# Side-chain swaps in a minibinder against the BrnT toxin

The target is BrnT, the toxin component of a type II toxin-antitoxin system from Thermodesulfobacteriota.

Target sequence: MDIWHTLNGFDFVWDEKKARKNLISHNISFEEACEVFFDPFYKLEDASRHGEERRGLIGYSESGRMLYVVSVEKGDEAWRIVSARKAVKKERRQYEEENDFV

Starting minibinder: MSELLKVIDELIEALEEAKDEEIFKNKKKYKETKKRIRVLYYAMKELYKKEYEKASEEVKKEIEEKLIKAYKKIIETQENDYVLEQKAKQ

All structures and binding outcomes here were predicted by computation, and none was measured in an experiment.

## Around the target's P40–Y42 loop

The first candidate carried Q78R, in helix 4 of the binder, and was predicted to bind far better than the starting design. The glutamine had rested against target Y42 and hydrogen-bonded to its backbone. Arginine did the same and also reached target F41, while binder K34, in helix 3, gained hydrogen bonds to target N99 and the backbone of target E98. The longer side chain probably covered more of this aromatic loop while still offering a donor to its backbone. This design became the running best.

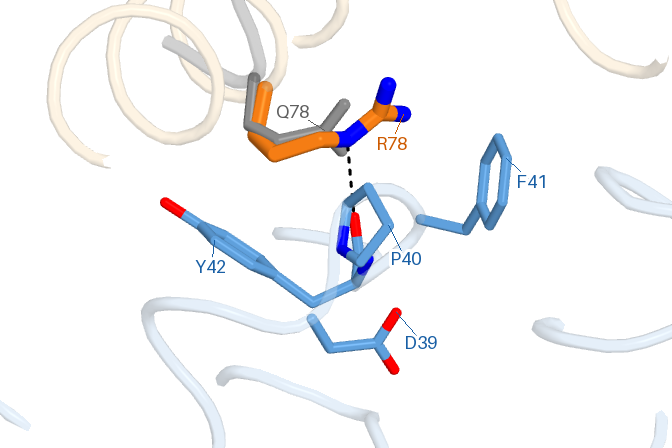
Binder swap Q78R beside target D39, P40, F41 and Y42, with the old side chain in gray, the new one in orange and the target's residues in blue. In every panel, a dashed line is a polar contact in that particular model; a bond that most other predictions lack is treated as absent in the text.

The next candidate added Y41F in helix 3 and D81E in helix 4, and the modelled interaction got stronger. Binder residue 41 lay against target P40 with or without its hydroxyl. Binder D81 had lacked a steady partner, whereas glutamate, one methylene longer, formed a salt bridge with target K43, despite the like charge of target E98 nearby. Binder I68 also met target G9, and binder K34 lost its packing against target N99. The salt bridge is the tempting explanation, but the swaps came together, so this comparison cannot divide the credit. Both were carried into the running best.

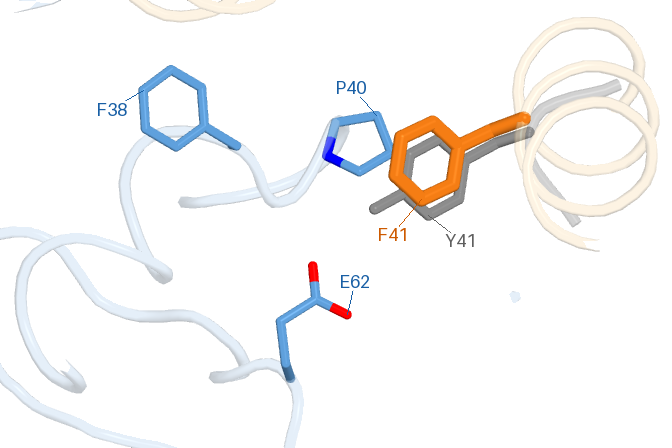
Binder swap Y41F, with target F38, P40 and E62.

With R78K, the design was expected to be a much weaker binder. In the running best, binder R78 now lay along target P40, F41 and Y42 and hydrogen-bonded to the backbones of P40 and Y42. Lysine held only the Y42 contacts, and the bridge from binder E81 to target K43 disappeared as well. Positive charge alone was evidently not enough. Arginine's flat guanidinium group can probably span backbone carbonyls that lysine's amine cannot, and R78 stayed.

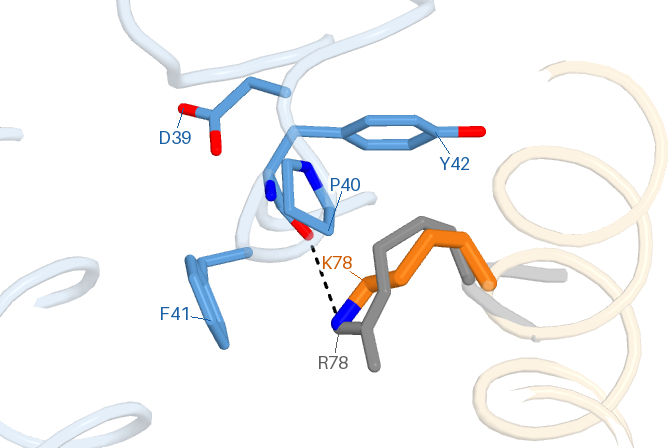
Binder swap R78K, with target D39, P40, F41 and Y42.

## The target's aromatic patches and their edges

Swapping I68T, in helix 4, left predicted binding about where it was. The isoleucine had sat against target G9, while threonine only grazed target N8 and F10, and binder I75 lost touch with target F38. The contact with glycine seems to have been worth little, as one might expect for a small surface. The running best kept its isoleucine.

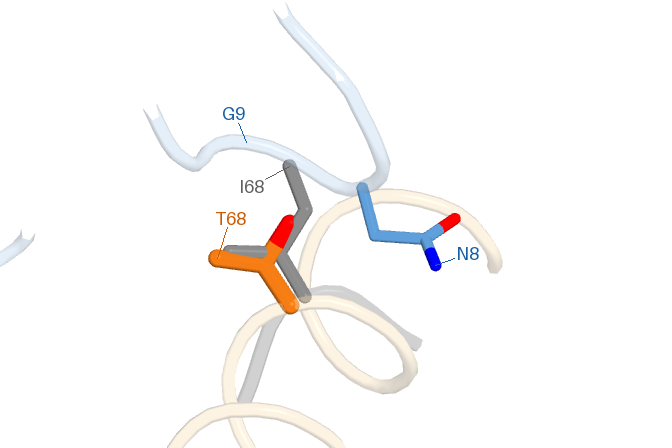
Binder swap I68T, with target N8 and G9.

The helix 3 pair I37Q and R38Y was disfavored by the calculation. Both positions kept their partners: target F41 for binder residue 37, and target F41, F101 and V102 for residue 38. Elsewhere, binder K45 lost its salt bridge to target E62, and binder I74 and I75 came away from target F38. New contacts from binder Y71, E81 and Y82 to target F10, E98 and D46, respectively, did not compensate. The pattern suggests that the binder sat a little differently, though neither swap can be blamed alone. Both were dropped.

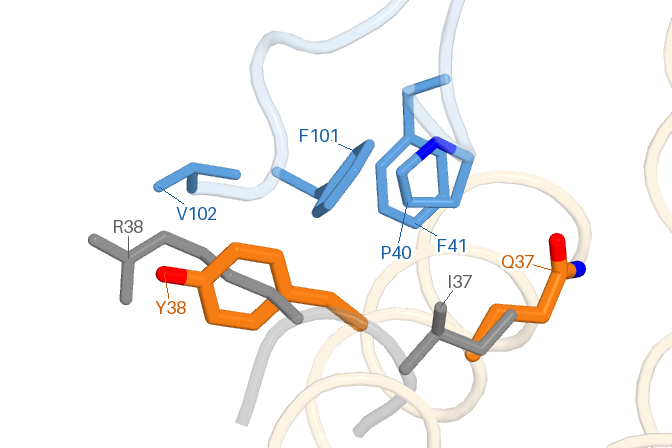
Binder swaps R38Y and I37Q, with target P40, F41, F101 and V102.

Back in helix 4, I75T made no appreciable difference to the modelled interaction. The isoleucine had nestled among target F10, F37, F38 and W79, and the smaller, more polar threonine reached only F10. One would normally expect a penalty for withdrawing from such an aromatic cluster, and the contacts do not explain its absence. The running best was unchanged.

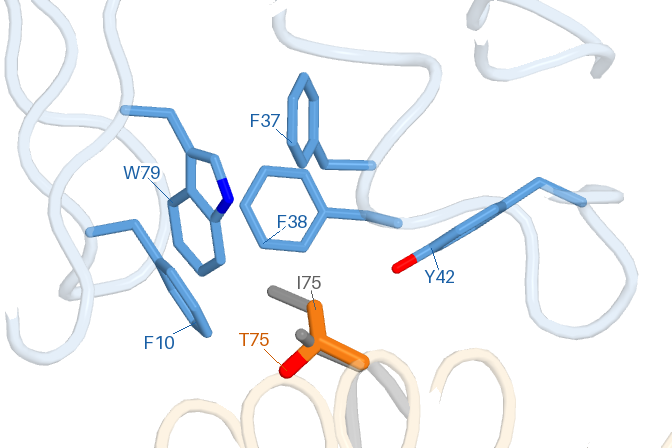
Binder swap I75T, with target F10, F37, F38, Y42 and W79.

## Between target K43 and E98

The swap E81G was expected to reduce affinity sharply. Glycine made no lasting contact with the target, so the salt bridge to target K43 was gone. In helix 3, binder K34 lost its hydrogen bond to target N99, and both K34 and K35 parted from target F101. Glycine also tends to destabilize a helix, which may have added to the cost.

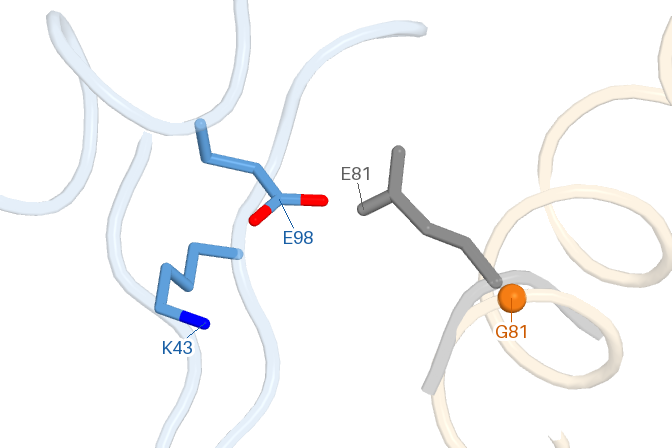
Binder swap E81G, with target K43 and E98.

Alanine at the same position, E81A, was predicted to bind worse than the running best. It too found no steady partner. Binder K34 again lost its bond to target N99, and binder R78 gave up both its packing and its backbone hydrogen bond at target P40. Alanine suits a helix, which may be why it suffered less than glycine. The penalty that remained suggests that the bridge to target K43 was worth more than any relief from repulsion by target E98.

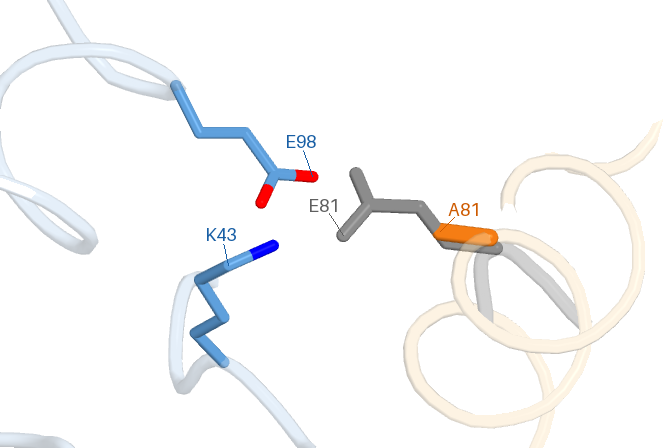
Binder swap E81A, with target K43 and E98.

With E81W, the modelled interaction got much weaker. The indole replaced the salt bridge with only a glancing touch on target P40. Binder Y30 gained a hydrogen bond to target E98, but binder K34 left target F101, and binder R78 lost hold of target F41 and the P40 backbone. Bulk apparently could not stand in for charge, and it may have disturbed the arginine one helical turn away. E81 remained in the running best.

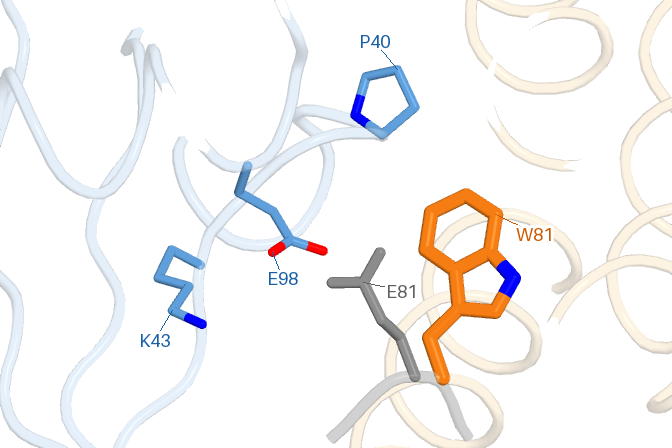
Binder swap E81W, with target P40, K43 and E98.

## Target P40 and the strand beyond it

The calculation was indifferent to the binder swap F41H. Histidine leaned on target P40 just as phenylalanine had, although binder R38 lost contact with target F101. Tyrosine, phenylalanine and histidine had now all made this contact, consistent with proline's general liking for the face of an aromatic ring. The swap was not carried forward.

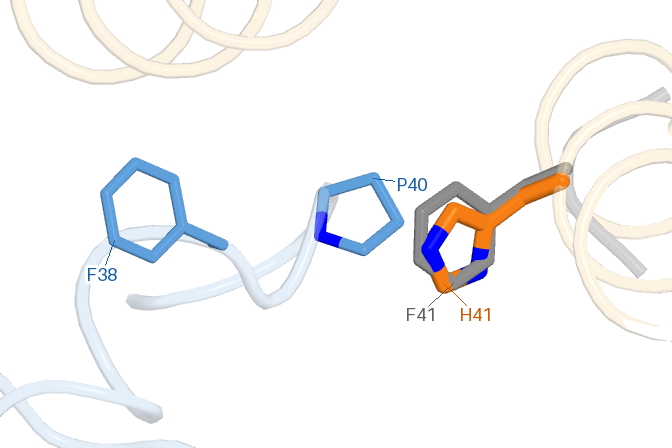
Binder swap F41H, with target F38 and P40.

The candidate with R78F was strongly disfavored by the calculation. The binder could no longer be placed reliably on the target, so there were no new contacts to interpret. Phenylalanine's side chain cannot donate the hydrogen bonds that arginine made to the backbones of target P40 and Y42. Read with the glutamine and lysine results, this suggests that the site rewards reach, flatness and hydrogen-bond donors in combination.

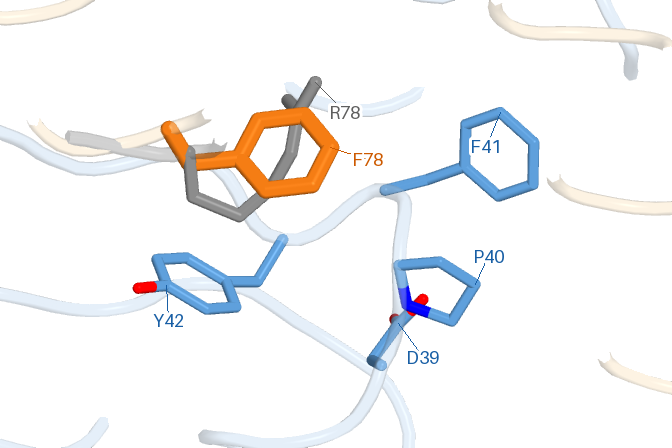
Binder swap R78F, with target D39, P40, F41 and Y42.

Further along helix 4, Y82L was predicted to bind far worse. The tyrosine had stretched across target L44, E45 and R55, all in strands. Leucine kept L44 and R55 but missed E45. In addition, binder R78 lost its packing against target P40, and binder E81 its bridge to target K43. A broad ring probably covers this surface better than a branched aliphatic group and may steady the neighboring contacts. The tyrosine was retained.

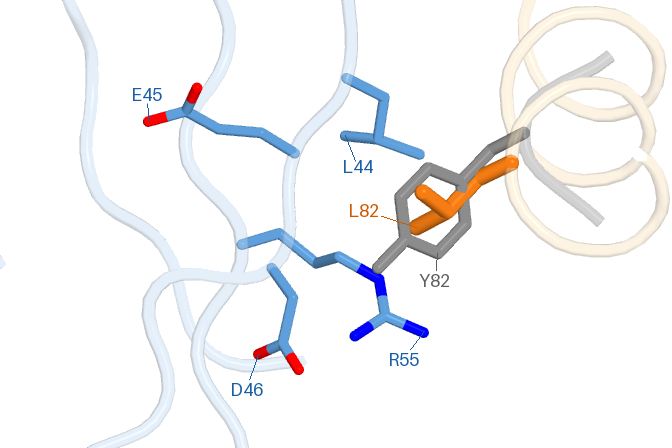
Binder swap Y82L, with target L44, E45, D46 and R55.

## The target's C-terminal tail

Together, K31N and R38K in helix 3 were expected to leave affinity roughly unchanged. Binder residue 31 exchanged a salt bridge with target D100 for contact with target F101. At binder position 38, lysine kept target F41 and V102, let go of F101 and added a hydrogen bond to the V102 backbone. Gains and losses may have cancelled, or this terminal loop may simply accept several arrangements. Neither swap was adopted.

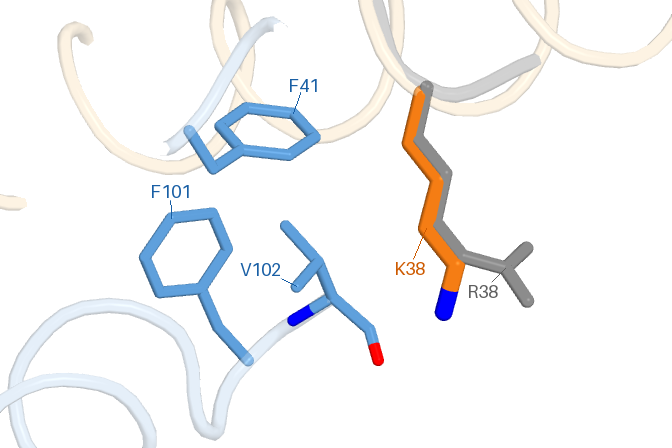
Binder swap R38K, with target F41, F101 and V102.

## Helix 4 opposite target F38, P40 and K43

Combining I74M with E81M gave what was expected to be a far weaker binder. In the running best, binder I74 fitted against target F38 and P40, and binder E81 paired with target K43. With the methionines, no dependable arrangement of the complex emerged. Removing the glutamate had already been costly by itself, so the result says little about methionine at position 74.

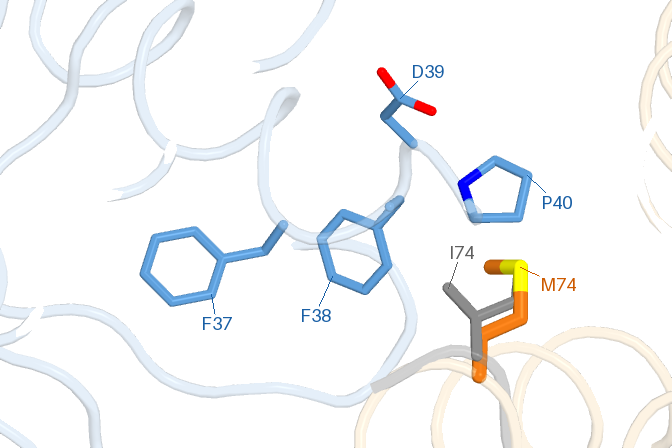
Binder swap I74M, with target F37, F38, D39 and P40.

The neighboring swaps I74F and I75L made the modelled interaction much weaker. Between them, the isoleucines had touched target F10, F37, F38, P40 and W79, but the new complex was too uncertain for its contacts to be read. Both replacements were hydrophobic, so shape is the likelier problem. The tolerance of threonine at binder position 75 might point to crowding by the ring at 74, but leucine branches differently from threonine and isoleucine, and neither swap was tried alone.

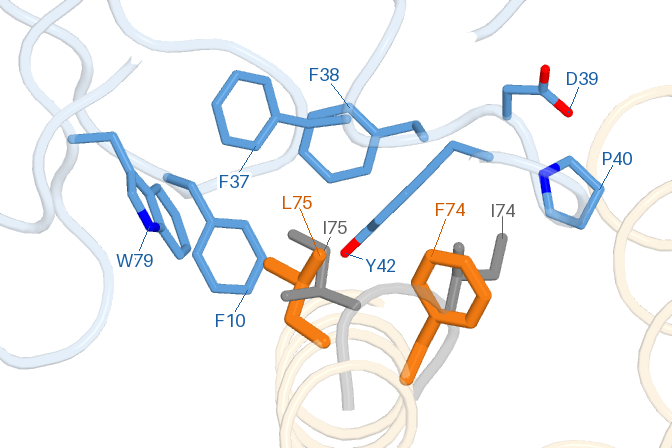
Binder swaps I75L and I74F, with target F10, F37, F38, D39, P40, Y42 and W79.

Another candidate carried E81H, which was expected to reduce affinity. Histidine traded the bridge with target K43 for packing and a hydrogen bond with target E98. Meanwhile, binder K34 lost its bond to target N99, binder I68 left target G9, and binder R78 lost its bond to the backbone of target P40. Engaging E98 apparently did not repay those losses, and the running best stood.

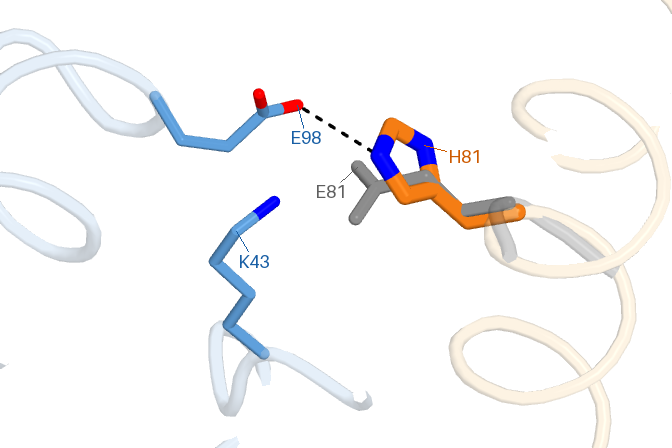
Binder swap E81H, with target K43 and E98.

A design with both I74T and E81I was predicted to bind much worse. The threonine kept target P40 but lost F38, and the isoleucine merely brushed target E98, with no bridge to K43. Binder K34 lost its contact with target F41 and its bond to N99, and binder R78 again lost its bond to the target P40 backbone. This resembled the other replacements of binder E81, so the threonine's share of the damage is unknown. Neither swap was kept.

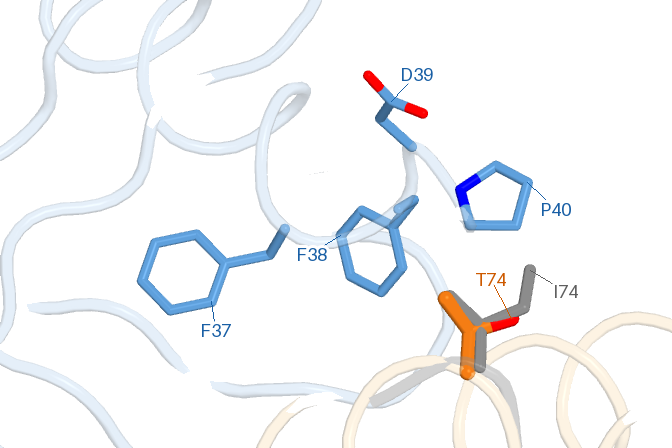
Binder swap I74T, with target F37, F38, D39 and P40.

## The whole interface

The best design overall was the second candidate, carrying Y41F, Q78R and D81E. It was predicted to bind far better than the start, and its interface was modelled with confidence.

Final sequence: MSELLKVIDELIEALEEAKDEEIFKNKKKYKETKKRIRVLFYAMKELYKKEYEKASEEVKKEIEEKLIKAYKKIIETRENEYVLEQKAKQ

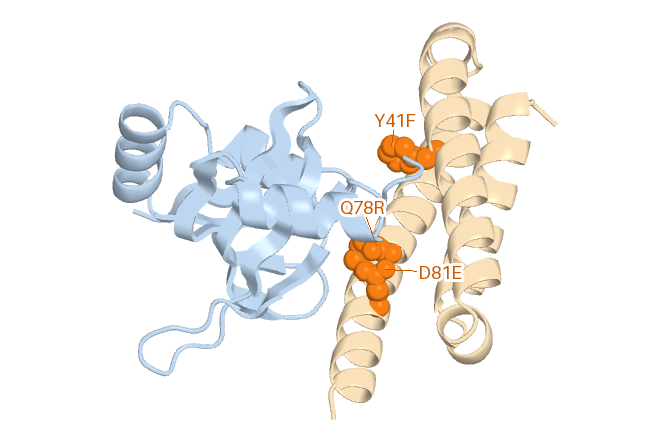
The whole final complex, with the target in pale blue, the binder in pale orange and the side chains changed by Y41F, Q78R and D81E as orange spheres.

Against BrnT, the predictions favor a binder anchored by a short stretch of helix 4. Position 78 wants arginine, lying along the target's P40–Y42 loop and bonding to its backbone. Position 81 wants glutamate, with the charge and length to pair with target K43, and position 82 favors tyrosine across target L44, E45 and R55. These contacts appear to support one another, since a swap at one often loosened another.

Around that core, the calculation accepts isoleucine at binder position 74 against target F38 and P40, and phenylalanine or histidine at position 41 against target P40. It tolerates threonine at 68 or 75, and K31N with R38K, without rewarding them. The predictions argue against lysine or phenylalanine at 78, leucine at 82, and every replacement tried for glutamate at 81, especially glycine and tryptophan among the single swaps. They also disfavor I37Q paired with R38Y, and more strongly I74F paired with I75L.